# A helical minibinder against bacterial ferredoxin

The starting design was a 92-residue minibinder that laid two helices against a bacterial ferredoxin. Every structure and binding outcome described here came from a prediction model, and none was measured.

Target sequence: MVKITFITNDNEKVTLEAESGSVMELAVNNNIQGIDGDCGGVCSCATCHVHVDPLFFDKIGEATEIEKDMLELDDNVNEYSRLSCQLQITDDLDGVVLTVAK

Starting binder: NRILREHDRPFQKFKREYKGIVRQMKTVNRQIRFLENMLRSGKVSGKKARLIRAVLRELYKEKRELRIILAAMFPIFVRMKRTREMLIELFN

The two are predicted to dock like this:
């Protein structure tokens, strides 16, 4: 089980456990406010945008060029921005903190 | 360089329009969540609950339509961005 903590739009912390799937799927299935999986993992909208805690950023790898293009089309992008649909749940994510990009 | 600027203007306009639609989708999502929470609260029943569900159906349609628009626009943005990058290289 991998523990993932979401900091939501209203600054609430929600810690969830999962074995597999995408981070977006976990968030949508648990009604995390501000993460909406409208694109189904096909980079056609930026509604799954999160900021990764800098302490964990190096563990998750870099965004692909397609993901970077999609992120550019959303607000509040920074160097820790990722699309949660592109983050697969693996043991490398255990204890990660993700902030919903407002 | 004038050619780069003439391409950049519609590129920046296209980018702004896309971002506006993303913001509109986020607003629709907030409206949906608000109405769904009203139904979950148990404080709404009968005719009012049926009306809320009818409004939700329309919001889901609006959301789907916005998603279709964004899906069509994204490859155009990527193409325009690529052209802009090539123009920068050509004139630098």
């Amino acid at each position: 089980m991998v523990k993932i903590t979401f900091i939501t739009n209203d600054n609430e912390k929600v810690t969830l456990e999962a074995e597999s799937g995408s981070v977006m799927e976990l968030a949508v299935n648990n009604n995390i406010q501000g993460i909406d999986g409208d694109c189904g993992g096909v980079c056609s909208c930026a509604t799954c945008h999160v900021h990764v805690d800098p302490l964990f950023f190096d563990k998750i790898g870099e965004a692909t060029e397609i993901e970077k293009d999609m992120l550019e089309l959303d607000d509040n992008v920074n160097e820790y921005s990722r699309l949660s649909c592109q983050l697969q749940i693996t043991d490398d994510l255990d204890g990660v903190v993700l902030t919903v990009a407002k | 360089n004038r050619i780069l600027r003439e391409h950049d203007r519609p590129f920046q306009k296209f980018k702004r329009e896309y971002k506006g639609i993303v913001r509109q989708m986020k607003t629709v999502n907030r409206q949906i969540r608000f109405l769904e929470n009203m139904l979950r609260s148990g404080k709404v029943s009968g005719k009012k609950a049926r009306l809320i569900r009818a409004v939700l159906r329309e919001l889901y349609k609006e959301k789907r339509e916005l998603r279709i628009i964004l899906a069509a626009m994204f490859p155009i943005f990527v193409r325009m961005k690529r052209t802009r990058e090539m123009l920068i290289e050509l004139f630098n």

On the binder's first helix, Lys15, Lys19, Arg23, Lys26 and Arg33 formed salt bridges with acidic target residues, while Tyr18 and Met25 added packing. On the second, Leu70 touched target Cys45, and Phe74 and Phe77 rested on the target helix running through Ile66 to Leu73. Binder Lys63, Arg67 and Lys81 met acidic residues on either side.

Each variant was made from the best design so far, called the reference, and its substitutions were carried forward only if it ranked higher.

## 1. Binder positions 70 and 81

Changing leucine 70 to phenylalanine and lysine 81 to methionine left the reference with a large advantage in predicted binding. Leu70 had packed against target Cys45, and Lys81 had paired with target Asp69 and Glu72. The variant had no reliable placement, so crowding by the ring and loss of charge remained only possible causes.

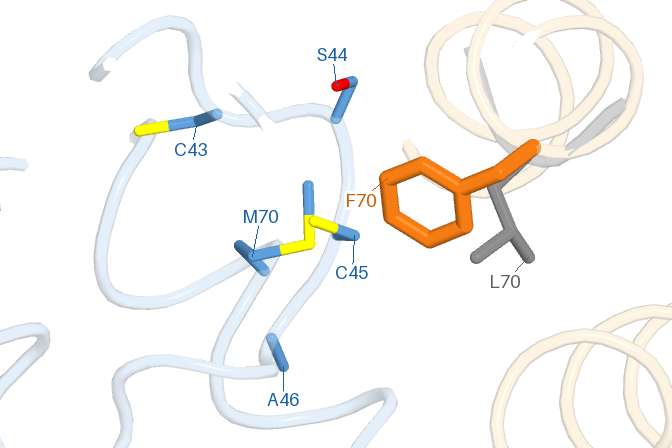
Leucine 70 to phenylalanine, overlaid on the reference pose near target Ser44, Cys45 and Met70, with the old side chain gray, the new one orange and target residues blue. In every panel, a dashed line is a polar contact in that particular model; only those that persist from model to model count as bonds in the text.

## 2. Binder positions 19 and 77

The predicted effect of lysine 19 to asparagine with phenylalanine 77 to lysine was to reduce binding sharply. Both original residues had covered target Leu73, and Lys19 had also paired with target Asp75. No dependable pose emerged, perhaps because polar replacements suited that leucine poorly.

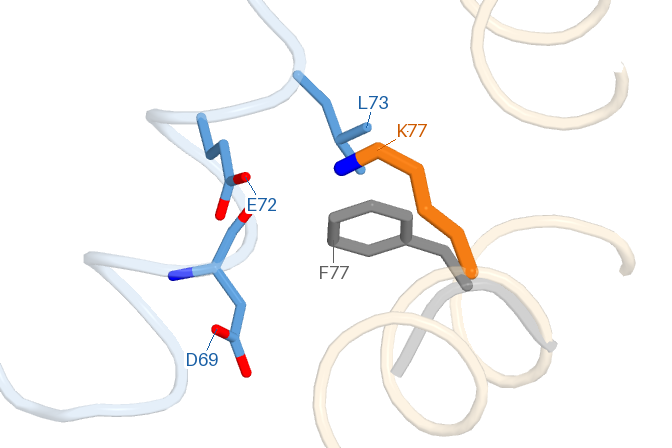
Phenylalanine 77 to lysine, overlaid on the reference pose beside target Asp69, Glu72 and Leu73.

## 3. Binder positions 70 and 77

When leucine 70 to serine and phenylalanine 77 to lysine were introduced, the predicted complex was weaker. Ser70 traded packing on target Cys45 for a hydrogen bond to the target's Ser44 backbone. Lys77 still touched target Leu73 and bonded to the target's Asp69 backbone and Glu72, but binder Phe74 lost some packing. The polar gains apparently did not repay the nonpolar losses.

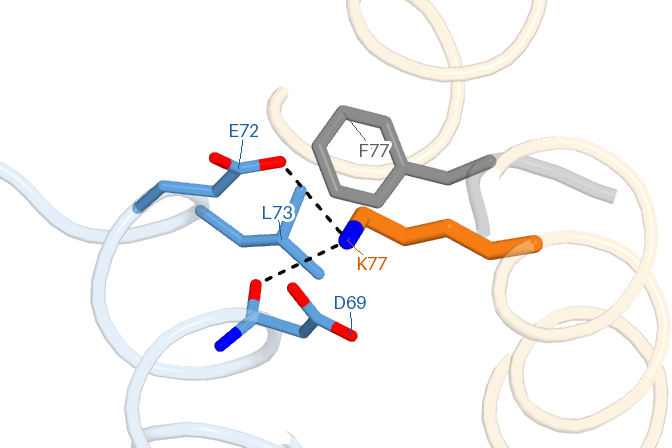
Phenylalanine 77 to lysine, with target Asp69, Glu72 and Leu73.

## 4. Binder positions 74 and 77

When phenylalanine 74 to leucine and phenylalanine 77 to tyrosine were modeled, the complex was destabilized. Together the phenylalanines had covered target Ile66, Asp69, Met70, Glu72 and Leu73. In a shifted pose, their replacements reached only Ile66, and binder Lys15 lost target Glu72.

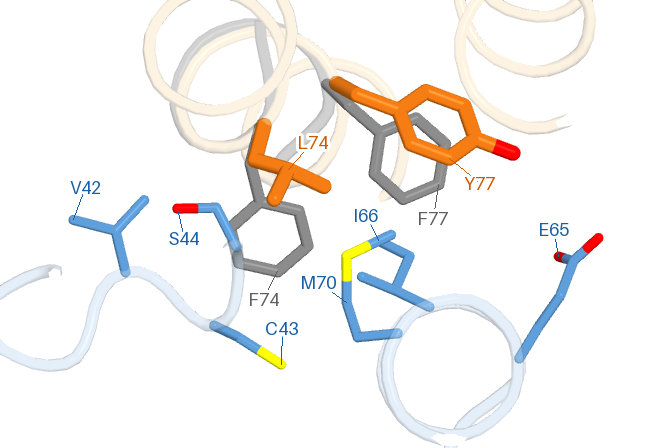
Phenylalanine 74 to leucine and phenylalanine 77 to tyrosine near target Ile66 and Met70, with the old binder overlaid on the new pose.

## 5. Binder positions 70 and 74

With leucine 70 to tyrosine and phenylalanine 74 to aspartate, the predicted grip on the target was far looser. The model could not place this variant with confidence. Aspartate probably suited the site badly, since it replaced a ring lying on target Ile66, Met70 and Leu73 and brought negative charge toward target Asp69. The bulkier Tyr70 may also have contributed.

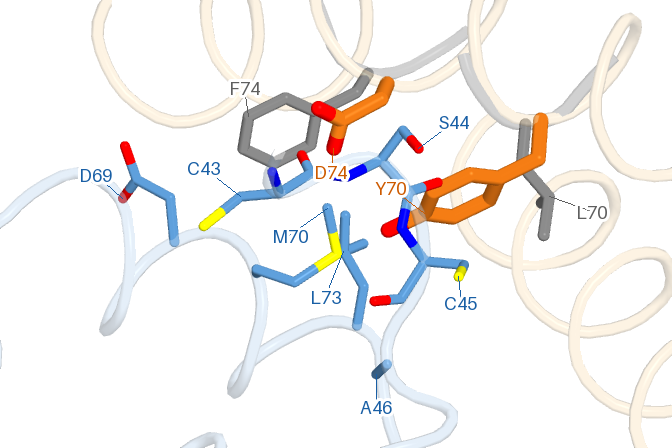
Phenylalanine 74 to aspartate and leucine 70 to tyrosine, overlaid on the reference pose near target Cys45, Asp69, Met70 and Leu73.

## 6. Binder positions 25 and 71

For methionine 25 to tyrosine with alanine 71 to tyrosine, the model expected binding to hold. Tyr25 kept the packing against target Thr47 and hydrogen-bonded to target Asp38 instead of resting on it. Tyr71, like the alanine, only grazed target Ser44. Neither substitution was kept.

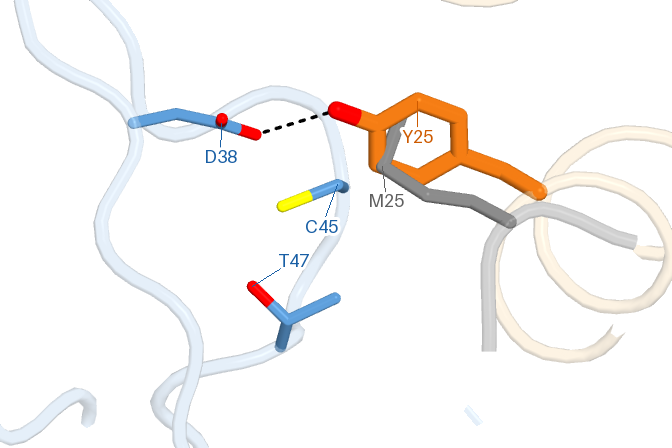
Methionine 25 to tyrosine, with target Asp38, Cys45 and Thr47.

## 7. Binder positions 77 and 81

Against phenylalanine 77 to histidine with lysine 81 to threonine, the reference had the advantage in predicted binding. Both original residues had engaged target Asp69 and Glu72, and Phe77 also covered target Leu73. The new pose was uncertain, but a more polar ring and a short, neutral side chain plausibly offered that helix less.

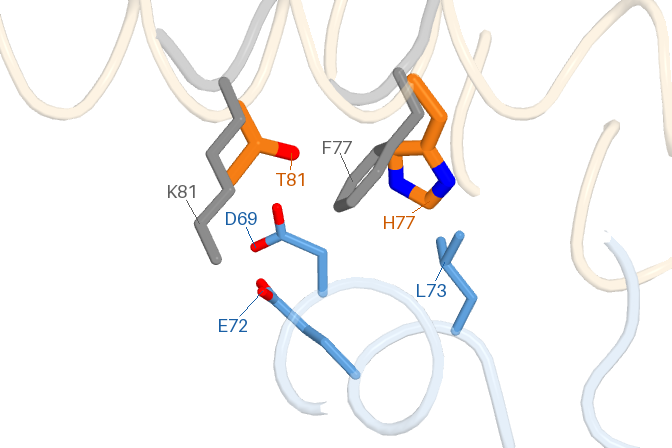
Phenylalanine 77 to histidine and lysine 81 to threonine, overlaid on the reference pose beside target Asp69, Glu72 and Leu73.

## 8. Binder positions 74 and 78

The computed effect of phenylalanine 74 to tyrosine with valine 78 to glutamate was to reduce binding. Tyr74 retained target Met70 and Leu73 but lost Ile66 and Asp69. Where Val78 had only brushed target Asp69, Glu78 pressed a like charge against it. Lost packing, repulsion or both could explain the decline.

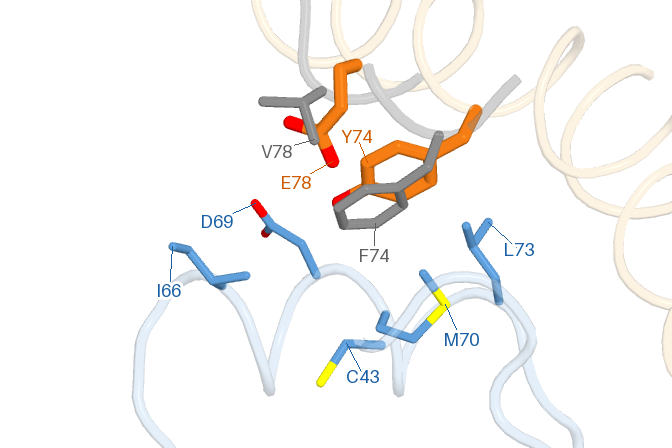
Phenylalanine 74 to tyrosine and valine 78 to glutamate, with target Ile66, Asp69, Met70 and Leu73.

## 9. Binder positions 70 and 71

When leucine 70 to arginine and alanine 71 to glutamine were introduced, the modeled complex was weaker. Arg70 left target Cys45 for Ser44, bonding to its backbone, while position 71 stayed marginal. As with serine at position 70, that bond seemed a poor exchange for leucine's packing.

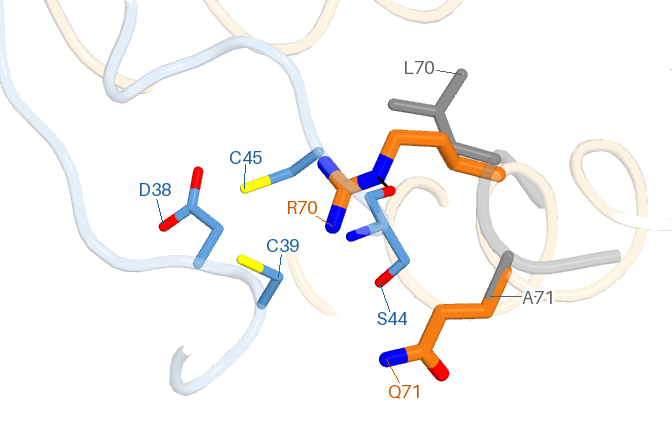
Leucine 70 to arginine and alanine 71 to glutamine, with target Ser44 and Cys45.

## 10. Binder positions 74 and 81

When phenylalanine 74 to tyrosine and lysine 81 to threonine were modeled, the complex was destabilized. The binder shifted, taking Tyr74 off the target helix and onto target Val42. Thr81 touched target Ile66 but could not replace the salt bridges to target Asp69 and Glu72.

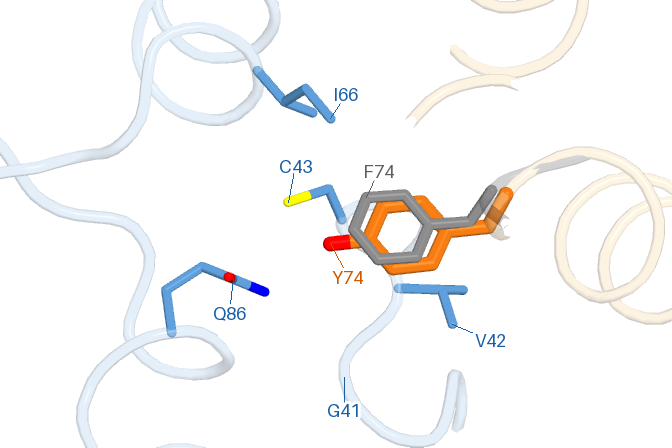
Phenylalanine 74 to tyrosine near target Val42 and Ile66, with the old binder overlaid on the new pose.

## 11. Binder positions 71 and 78

With alanine 71 to tryptophan and valine 78 to lysine, the predicted grip was neither tighter nor looser. Trp71 made no lasting contact where alanine had skimmed target Ser44, and Lys78, like valine, scarcely reached target Asp69. Binder Lys19 lost its salt bridge to target Asp75 without evident cost.

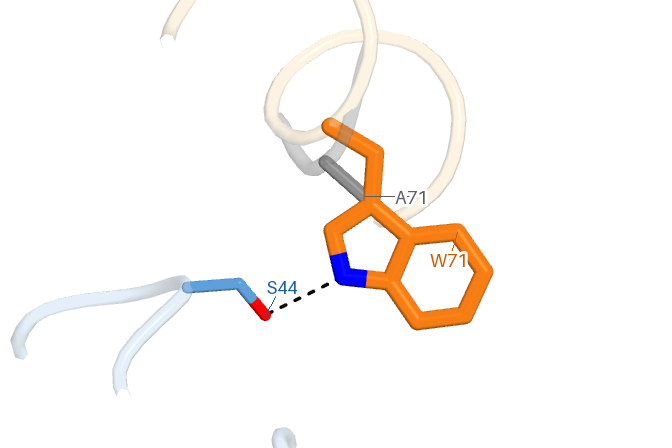
Alanine 71 to tryptophan, with target Ser44.

## 12. Binder positions 19 and 78

For lysine 19 to isoleucine with valine 78 to phenylalanine, the model expected binding to fall steeply. Lys19 had engaged target Leu73 and Asp75, while Val78 had hardly met target Asp69. Without a trustworthy pose the cause stayed unclear, particularly as the previous variant had tolerated losing Lys19's salt bridge.

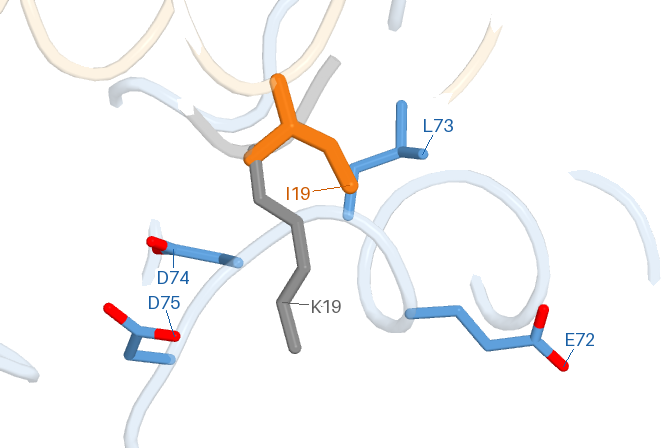
Lysine 19 to isoleucine, with target Glu72, Leu73, Asp74 and Asp75.

## 13. Binder positions 22 and 77

Valine 22 to leucine with phenylalanine 77 to aspartate gave the reference a large advantage in predicted binding. No convincing pose was found. Aspartate would probably be repelled by target Asp69 and Glu72, on which Phe77 had rested. Val22 had lain just within reach of target Leu73 and Asp74, and its enlargement could not be judged separately.

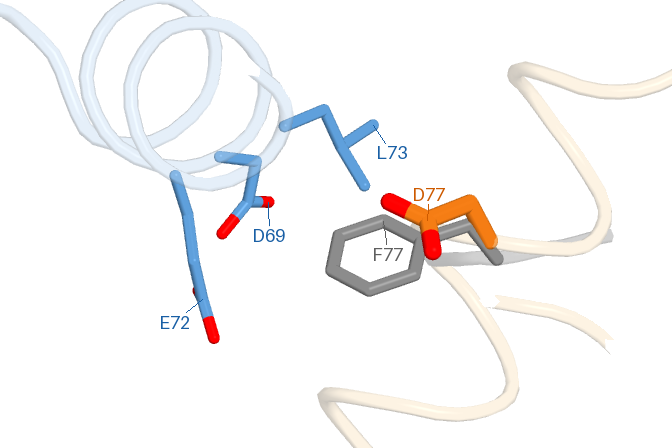
Phenylalanine 77 to aspartate, overlaid on the reference pose beside target Asp69, Glu72 and Leu73.

## 14. Binder positions 33 and 81

The predicted effect of arginine 33 to serine with lysine 81 to tyrosine was to reduce binding. Ser33 lost arginine's contacts with target Gln33 and Asp36. In a shifted pose, Tyr81 packed against target Glu65 and Ile66 and hydrogen-bonded to target Asp69, which apparently did not offset the salt bridges lost at both ends of the interface.

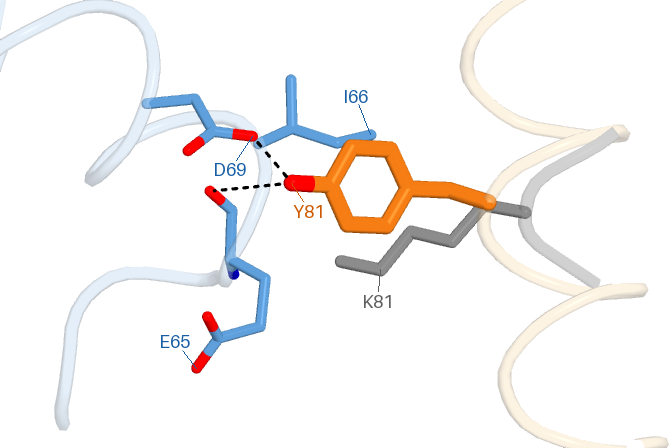
Lysine 81 to tyrosine near target Glu65, Ile66 and Asp69, with the old binder overlaid on the new pose.

## 15. Binder positions 25 and 63

When methionine 25 to histidine and lysine 63 to arginine were introduced, the predicted complex was essentially no different in strength. His25 only brushed target Cys39 and Thr47, and Arg63 gave up the salt bridge to target Asp38. The tie suggested that neither methionine's packing nor that bridge was essential.

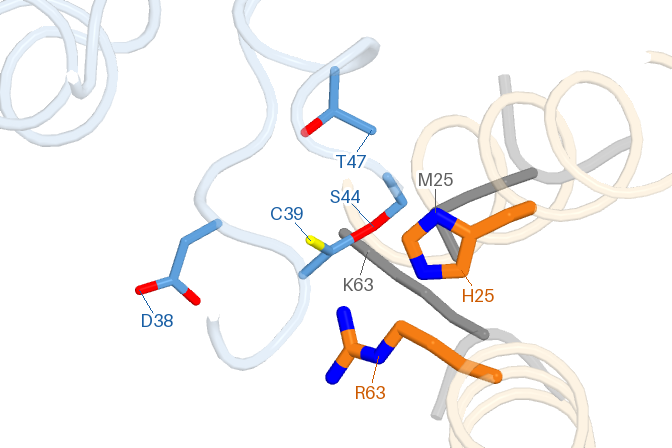
Methionine 25 to histidine and lysine 63 to arginine, with target Asp38, Cys39 and Thr47.

## 16. Binder positions 23 and 74

When arginine 23 to lysine and phenylalanine 74 to leucine were modeled, the complex was destabilized. Lys23 preserved the salt bridge to target Asp75. Leu74 touched target Ser44 and Met70 but missed Ile66, Asp69 and Leu73, making reduced coverage a likely, though not isolated, cause.

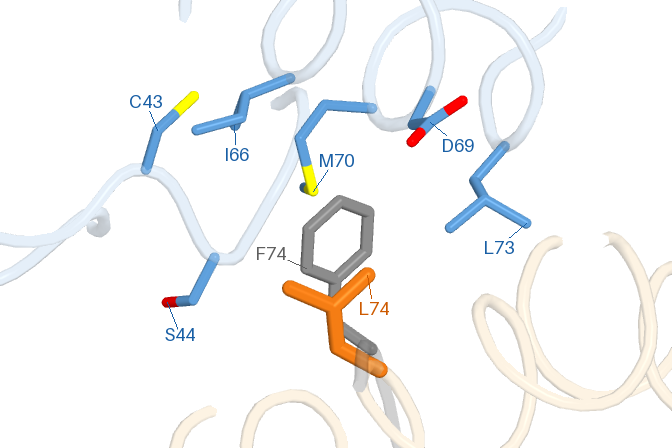
Phenylalanine 74 to leucine, with target Ser44, Ile66, Asp69, Met70 and Leu73.

## 17. Binder positions 22 and 63

With valine 22 to threonine and lysine 63 to tyrosine, the computed grip was about as tight as before. Thr22, similar in size to valine, stayed in light contact with target Leu73 and Asp74. Tyr63 merely skimmed target Asp38, again suggesting that this salt bridge was dispensable.

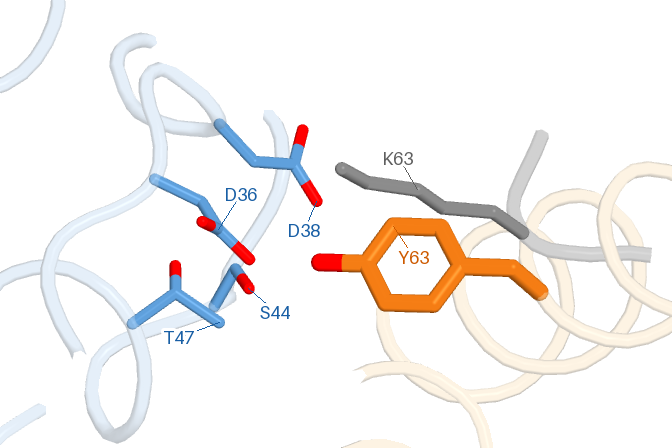
Lysine 63 to tyrosine, with target Asp36, Asp38 and Thr47.

## 18. Binder positions 33 and 69

For arginine 33 to tryptophan with isoleucine 69 to lysine, the model expected binding to rise. Trp33 surrendered the salt bridge to target Asp36 but kept target Gln33, and it added packing and hydrogen bonding with target Asn31. An indole offers a broad face and a hydrogen-bond donor, which plausibly suited these neutral loop residues. Binder position 69 made no lasting target contact before or after, though an indirect contribution remained possible. This variant became the reference.

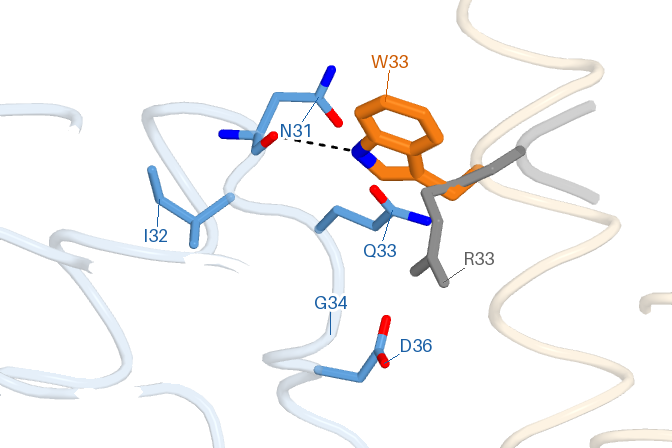
Arginine 33 to tryptophan, with target Asn31, Gln33 and Asp36.

## 19. Binder positions 18 and 67

Tyrosine 18 to leucine with arginine 67 to valine had the advantage over the new reference in predicted binding. Leu18 kept the packing on target Leu73 without tyrosine's hydrogen bond to the target's Ser44 backbone. Val67 scarcely reached target Asp38, which arginine had held by a salt bridge and a backbone hydrogen bond. Binder Val22 and Met25, however, gained packing on target Asp74 and Cys45 respectively, so the smaller side chains may have let the first helix settle closer. Both substitutions were kept.

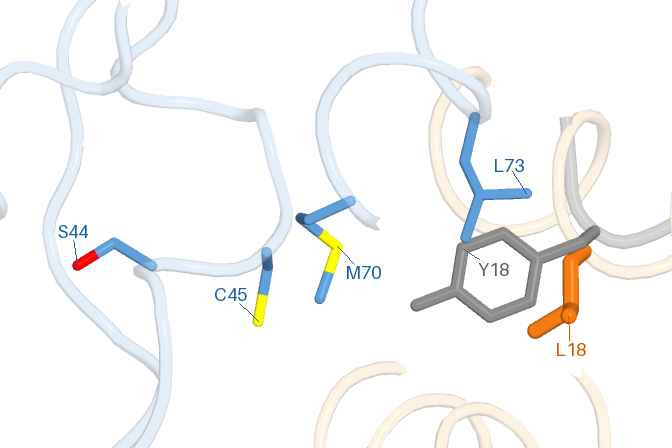
Tyrosine 18 to leucine, with target Ser44, Cys45, Met70 and Leu73.

## The best design and what the target favored

Variant 19, carrying Leu18, Trp33, Val67 and Lys69, was the best design and ranked far above the start, with a confidently predicted interface.

Final binder: NRILREHDRPFQKFKRELKGIVRQMKTVNRQIWFLENMLRSGKVSGKKARLIRAVLRELYKEKRELVIKLAAMFPIFVRMKRTREMLIELFN

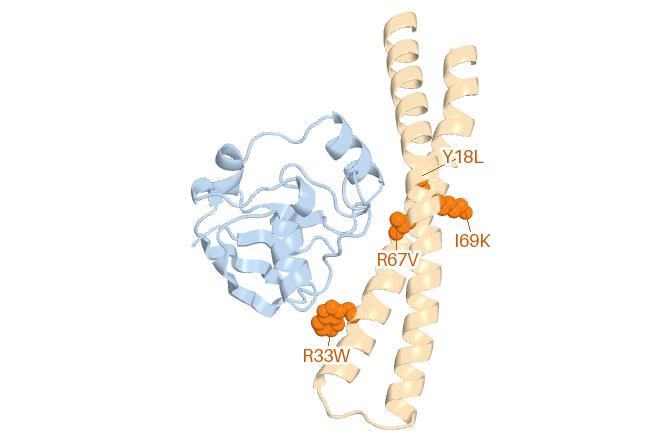
The final complex, with the target pale blue, the binder pale orange and side chains that differ from the start as orange spheres.

The predictions favored a nonpolar center on the binder: Leu70 against target Cys45, Phe74 across target Ile66, Met70 and Leu73, and Phe77 over target Asp69 and Leu73. Around it they favored positive charge, notably Lys81 facing target Asp69 and Glu72, and Lys19 lying across target Leu73 toward Asp75. Every variant that altered one of these binder positions ranked lower, although substitutions always came in pairs.

Elsewhere, the favored design placed tryptophan against target Asn31 and Gln33 and had smaller nonpolar residues at binder positions 18 and 67. Binder positions 25 and 63 tolerated the replacements tried. The predictions argued against acidic side chains facing the target's acidic helix, against removing the charge at binder position 81, and against trading the central packing for hydrogen bonds.